Mutating a minibinder against a thiol-disulfide isomerase

Our target is a thiol-disulfide isomerase from Candidatus Kinetoplastibacterium, or possibly one domain of it. The site is a strongly acidic patch of helix and neighbouring loops, with a tryptophan and a few isoleucines set among the aspartates and glutamates.

Here is the target: MILTPDKKIELLKNNDNSFLIACLCAEWCGICREYKSKFHELSEKMTEHYFYWIDVEENIDLINDEDITDFPTILIQNRRKIFFLGPVNTNINRLIKIIGNINLNDQNISTNIPNIWEKLEKN

And here is the starting binder, a helical miniprotein of 63 residues: MKKSSKKIVKENKDEVKKIFASMRIIMRSDLPKETKKRLILSIIRQNPEYEEFFLRIYKSFLN

Computed backbone of the complex, before any changes:
């Protein structure tokens, strides 16, 4: 029914089909502001997933260790692997399609992986 | 050789955050975009130990 943040984190820990969906954005990015409201609205429809907005200027370790230069950038993972890391446009249907095309048997994206779990635990 | 740049940022995150806060004030202002670019570049150049890091973060805005 209604999921609290703690219940969503528990779902992520116990269900490979529940994803952490992070959007990495910089404050100066005007298209990020447009995307943020659409990202939030989608999170209310896909309650089995945890949508997490990351301000890169407040999360220096994450960006310092990764080669992310375009915003917004989407990261999708479960506890086991990363399924998507890349820039997106403001069309939220693109994100919906990316989420719908995830195959749990796909290979992990083996690049520099942001440590996003630390941010979840602190929130 | 440039690994020291990432180490300096990691060891000085509070200072880097304050510099970001200064640039955020500029970015939220009503200044014309070209004026914002000049001011952002000026701040970045005034902090040369973090210059590579900030140029990476602001790449698409400055281009």
């Amino acid at each position: 029914m209604i999921l609290t943040p703690d219940k969503k984190i528990e779902l992520l820990k116990n269900n490979d089909n529940s994803f952490l969906i992070a959007c990495l954005c910089a404050e100066w990015c005007g298209i990020c502001r447009e995307y943020k409201s659409k990202f939030h609205e989608l999170s209310e429809k896909m309650t089995e997933h945890y949508f997490y907005w990351i301000d890169v200027e407040e999360n220096i370790d994450l960006i310092n260790d990764e080669d992310i230069t375009d915003f917004p950038t989407i990261l999708i993972q479960n506890r086991r692997k990363i399924f998507f890391l890349g820039p997106v446009n403001t069309n939220i249907n693109r994100l919906i399609k990316i989420i719908g095309n995830i195959n749990l048997n796909d290979q992990n994206i083996s690049t520099n992986i942001p440590n996003i779990w630390e941010k979840l635990e602190k929130n | 050789m440039k690994k020291s740049s990432k180490k300096i940022v990691k060891e000085n995150k509070d200072e880097v955050k304050k510099i970001f806060a200064s640039m955020r004030i500029i970015m939220r202002s009503d200044l014309p975009k070209e004026t914002k670019k000049r001011l952002i570049l000026s701040i970045i150049r005034q902090n040369p130990e973090y210059e590579e890091f900030f140029l990476r973060i602001y790449k698409s805005f400055l281009n």

Every structure and every effect we discuss comes from computational prediction, with nothing measured.

At the start, the binder's first helix meets target N64. Its second helix runs from target D61 and I60 across to E27 and W28, and its fourth spans target W28, I63 and the loop around E66. Each round mutates the best design so far, which we call the current lead.

We begin with K6R, which is expected to raise the binder's affinity for the target greatly. The lysine, in the first helix, lies against target N64 and hydrogen-bonds to it through its own backbone. The arginine makes that bond with its side chain. Elsewhere, binder F53 shifts from target N64 to D65, and binder R56 gains a salt bridge to D65. Arginine's extra hydrogen-bond donors may suit this polar edge, though the rearrangement could also contribute. K6R becomes the current lead.

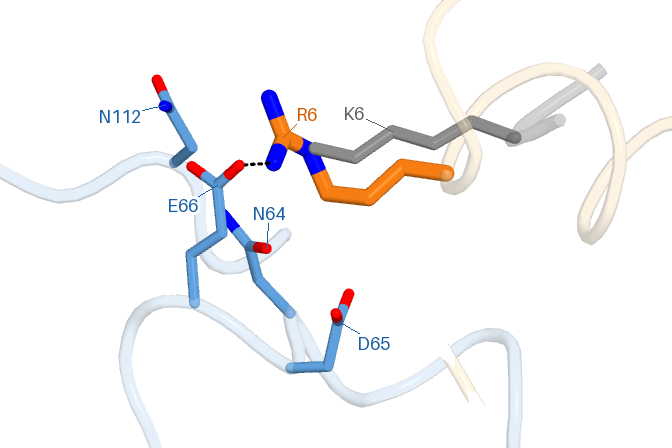
K6R near target N64, D65 and E66, with the old side chain in gray, the new one in orange and target residues in blue. Each close-up shows one of several predicted models, with close polar atoms joined by dashes; a bond that most other predictions lack is treated as absent in the text.

Bearing R28Y, the binder is predicted to bind much less strongly than the current lead. The arginine, in the second helix, forms a salt bridge with target E27, whereas tyrosine only grazes E27 and W28. We seem to have given up a charge pair without getting useful aromatic packing in return, so the arginine stays.

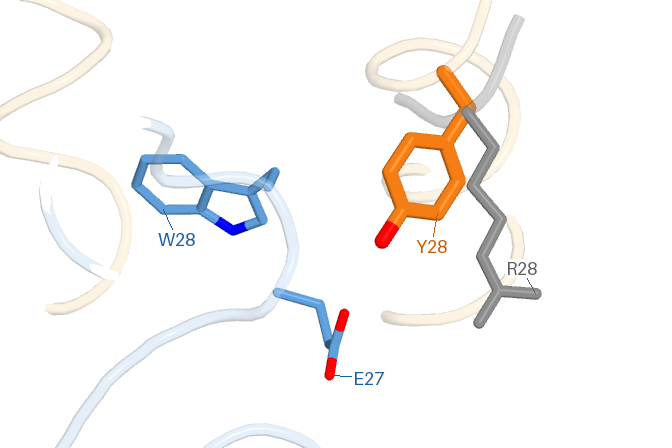
R28Y beside target E27 and W28.

The complex with the M23A variant is modelled as far weaker than the current lead's. Neither side chain at this second-helix position keeps a contact with the target, and the small shifts around target N64 to E66 offer no clear explanation. Perhaps methionine supports the binder's own fold. We keep it.

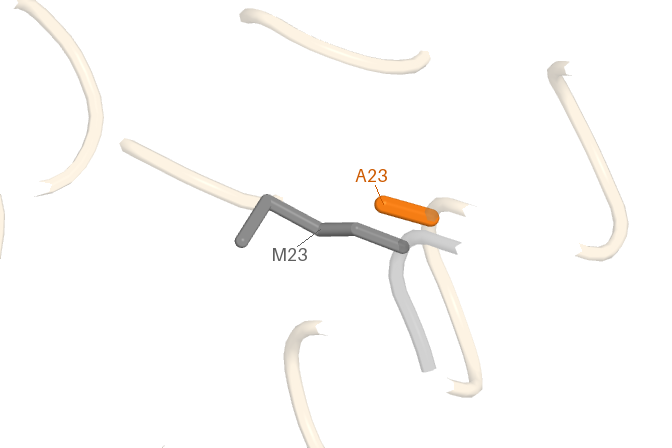
M23A, with no target residue close enough to be drawn.

The binder with M27F should bind much less avidly than the current lead. Methionine in the second helix rests against target W28, and so does phenylalanine, while binder R24 loses its packing against target E57. A rigid ring may fit beside the tryptophan less comfortably than a flexible chain, although the contacts do not settle this. The lead is unchanged.

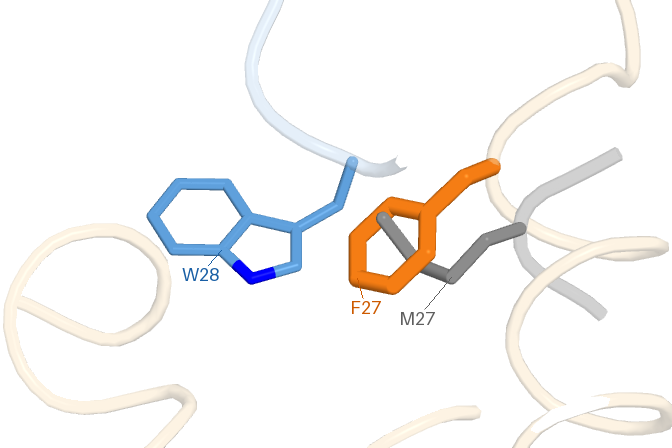
M27F beside target W28.

The K13M variant shows sharply reduced predicted binding. In the current lead, this second-helix lysine only brushes target I60 and D61, and methionine settles against both. So more contact need not help. One plausible reading is that a positive charge near D61 is worth more than the added hydrophobic surface. Lysine stays.

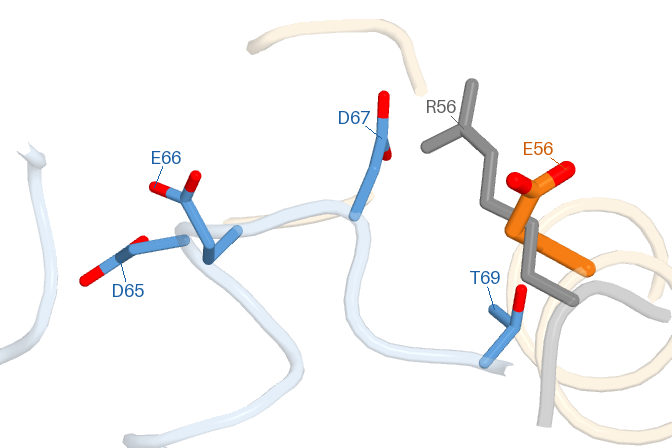
K13M beside target I60 and D61.

Now R56E against the current lead: the prediction is far worse. The arginine, in the fourth helix, lies along target D65 and E66 and forms a salt bridge with D65. With glutamate, the binder can no longer be placed reliably on the target. Repulsion from this acidic stretch is the likely cause, and we discard the mutation.

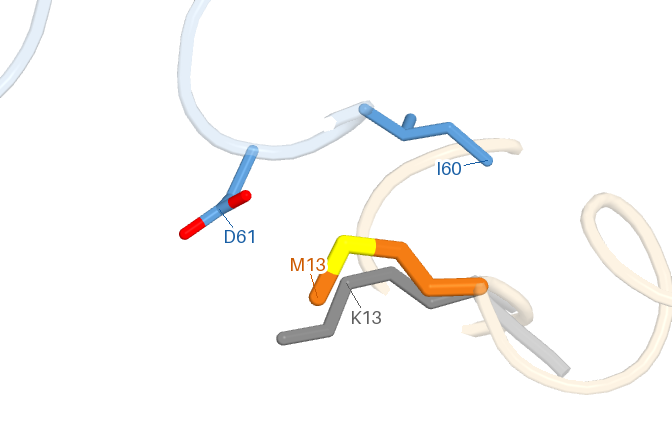
R56E with target D65, E66, D67 and T69.

K17R+F20N+R24M in the binder is expected to lower affinity steeply. All are in the second helix, where K17 touches target I60, F20 covers target E57 and I60, and R24 pairs with target E27, D55, E57 and E58. The variant has no dependable bound arrangement. Losing both hydrophobic cover and charge pairing could explain that, but this round cannot apportion the blame. None is kept.

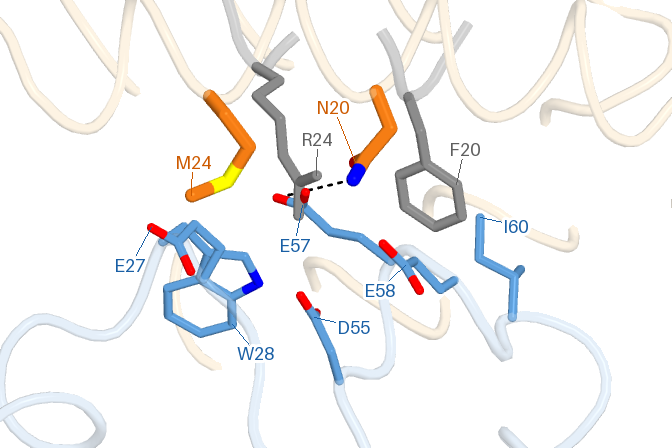
F20N+R24M with target E27, W28, D55, E57, E58 and I60.

Bearing R6F+K17R+I25A, the binder is predicted to hold the target much less strongly than the current lead does. Phenylalanine cannot make the side-chain hydrogen bond from binder R6 to target N64. Binder K17 had been touching target I60, while binder I25 had no lasting target contact and may serve the fold. The variant's position on the target is uncertain, and we cannot single out a cause. We set it aside.

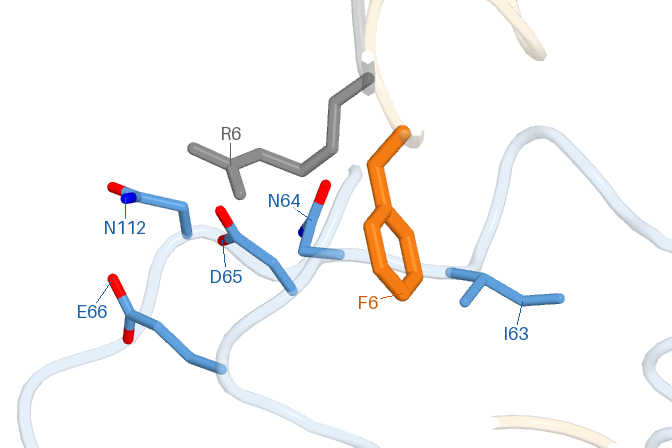
R6F with target I63, N64, D65 and E66.

The complex with the R24S variant is computed to be much less tight than the current lead's. Serine is too short to reach across target E27, D55, E57 and E58, and it has no charge to offer them. No convincing binding mode emerges. With this position changed alone, we can infer that the arginine anchors the binder in that acidic cluster, and we retain it.

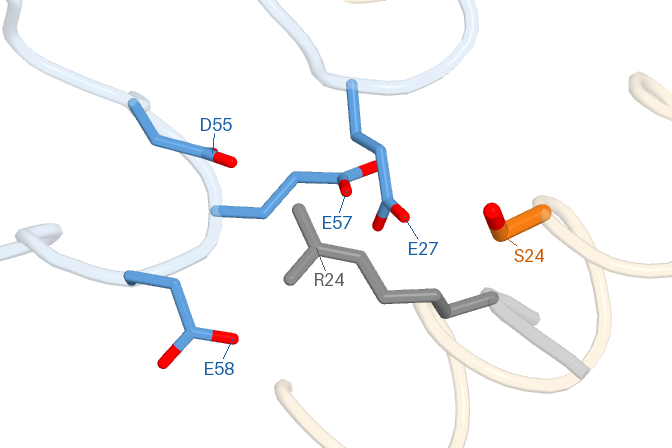
R24S with target E27, D55, E57 and E58.

The binder with R28E should bind far less avidly than the current lead. An acid replaces the salt-bridge partner of target E27, and the binder finds no reliable placement. Since neutral tyrosine also did badly, the positive charge itself seems to matter, with repulsion a possible further cost here. Binder R28 remains.

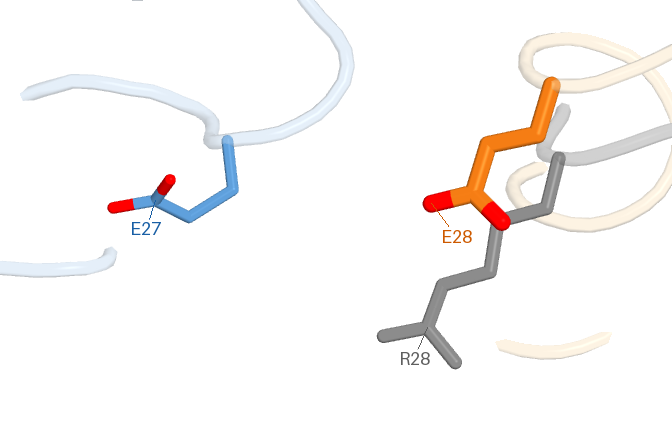
R28E with target E27.

The S60Q variant shows improved predicted binding. Serine, in the fourth helix, scarcely reaches target W28 and D70. Glutamine nestles against W28, D70 and F71 of the target and hydrogen-bonds to the backbone of F71. Its extra length apparently carries a polar group across a gap that serine cannot span. We carry S60Q forward with K6R as the current lead.

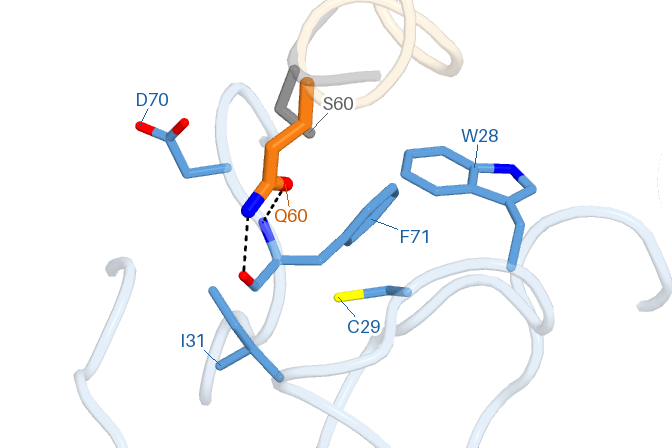
S60Q among target W28, D70 and F71.

Take R56G against this new lead, and the computed result is far worse. The arginine forms salt bridges with target D65 and E66, while glycine makes only a glancing contact with target T69. Removing the side chain is evidently costly even without adding an acid, and glycine may also loosen the helix. We keep the arginine.

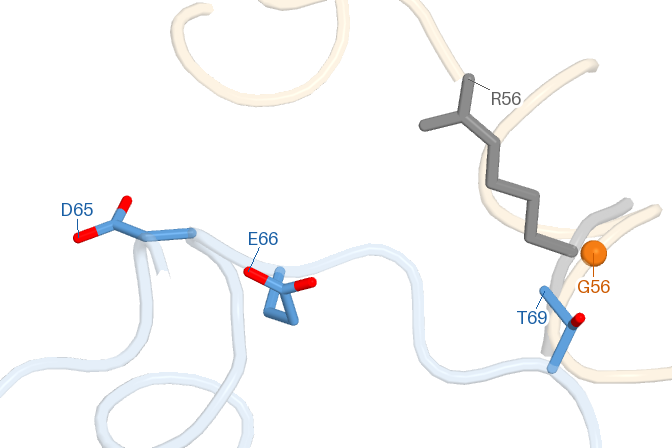
R56G with target D65, E66 and T69.

Q60E in the binder is expected to lower affinity. Glutamate has nearly the shape of glutamine, and it preserves both the contact with target W28 and the hydrogen bond to the backbone of target F71. But it puts a negative charge beside target D70, which probably explains the loss. Glutamine stays.

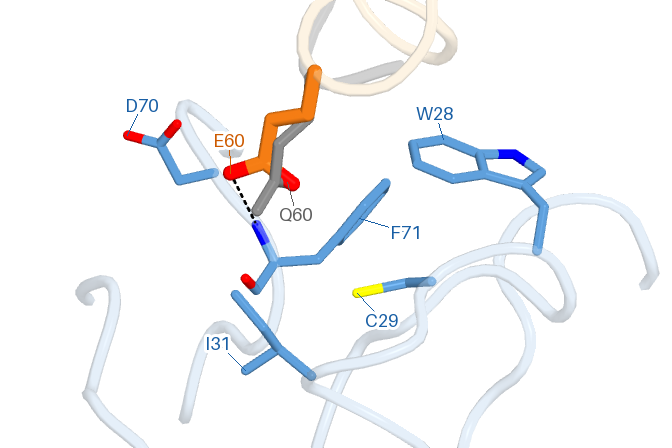
Q60E among target W28, D70 and F71.

Bearing I8A, the binder is predicted to bind with about the same strength as the current lead. Neither residue at this first-helix position engages the target consistently. Binder F53 and R56 lose their packing against target D65 at no evident net cost, so we should not read much into that contact. With no gain, the mutation is left behind.

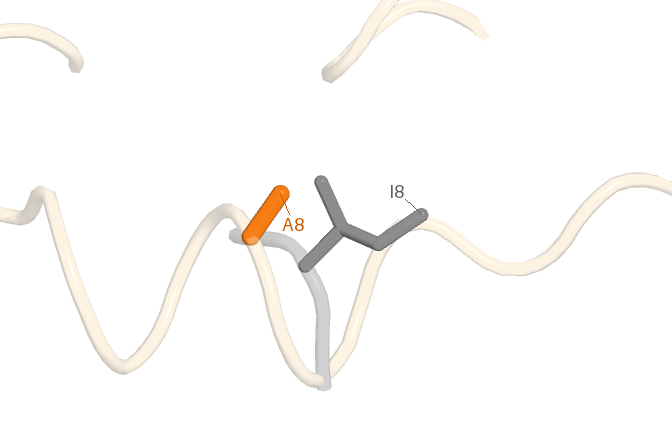
I8A, with no target residue close enough to be drawn.

The complex with the K2S+S5T+S22D variant is modelled as tighter than the current lead's. Binder positions 2, in the opening loop, and 22, in the second helix, have no persistent target contact before or after. In the first helix, threonine actually loses the serine's hydrogen bond to target D65. Meanwhile, the backbone of binder M1 gains a hydrogen bond to target D67, and binder R6 now bonds to the backbone of target N64. The binder's N-terminal end may sit better, but we cannot credit any one mutation. All three join the current lead.

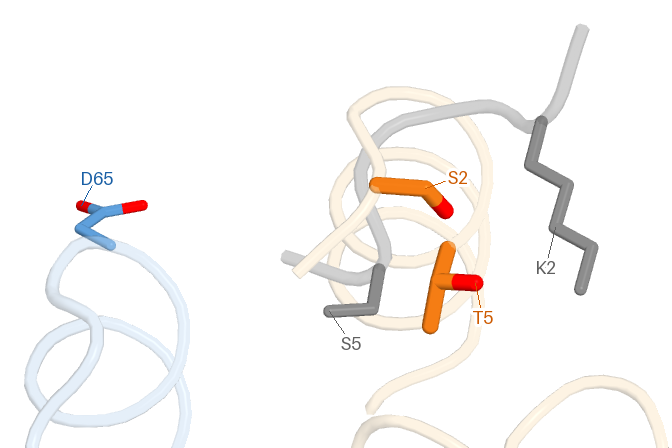
K2S+S5T with target D65.

The binder with F53Q should bind much less avidly than that lead. Phenylalanine, in the fourth helix, presses against target I63 and N64. Glutamine instead touches target I60 and hydrogen-bonds to N64, and binder R56 loses its bonds to the backbone of target I63 and I68. The ring probably supplies hydrophobic packing that also positions the arginine. We retain it.

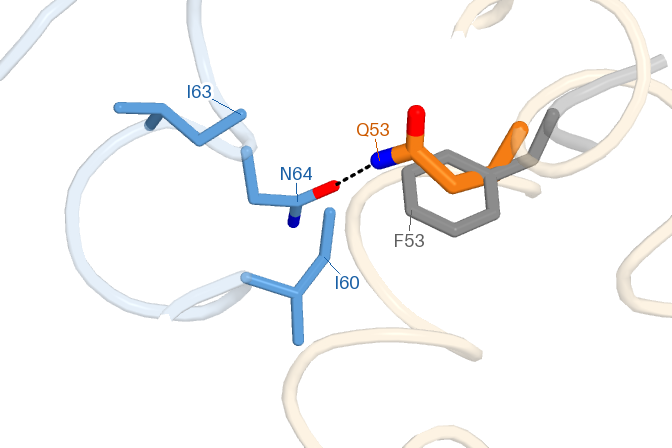
F53Q beside target I60, I63 and N64.

The R56G variant, made this time from the updated lead, shows greatly reduced predicted binding. Here the arginine hydrogen-bonds to the backbone of target I63, E66 and I68 and pairs with target D67. Glycine leaves just a faint touch on target T69. The arginine's partners differ between leads, yet its grip on this stretch appears important in both, and it stays.

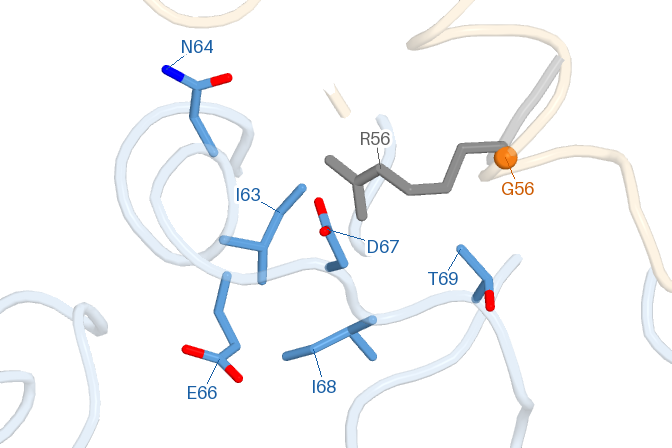
R56G with target I63, E66, D67, I68 and T69.

The best design overall is therefore K2S+S5T+K6R+S22D+S60Q. It is predicted to bind far better than the starting binder, and its interface is modelled with confidence.

Its sequence is: MSKSTRKIVKENKDEVKKIFADMRIIMRSDLPKETKKRLILSIIRQNPEYEEFFLRIYKQFLN

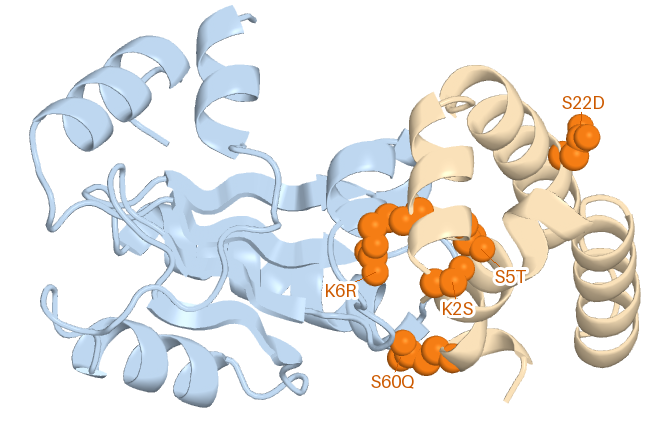
The whole final complex, with the target in pale blue, the binder in pale orange and the side chains that differ from the start as orange spheres.

So what does this target want? The predictions favor long, positive side chains facing its acids: binder R24 in the cluster of target E27, D55, E57 and E58, binder R28 beside target E27, and binder R56 along the loop around target E66 and D67. They also prefer arginine to lysine at binder position 6, and lysine to methionine at 13.

Among those charges, they favor flexible methionine at binder position 27 against target W28, phenylalanine at 53 against target I63, and neutral glutamine at 60 reaching the backbone of target F71. Binder F20 covers target I60, though it was never changed alone. The predictions argue against placing acids opposite the target's acids, shortening the anchoring arginines, or assuming that a residue such as binder M23 is dispensable because it makes no lasting contact with the target.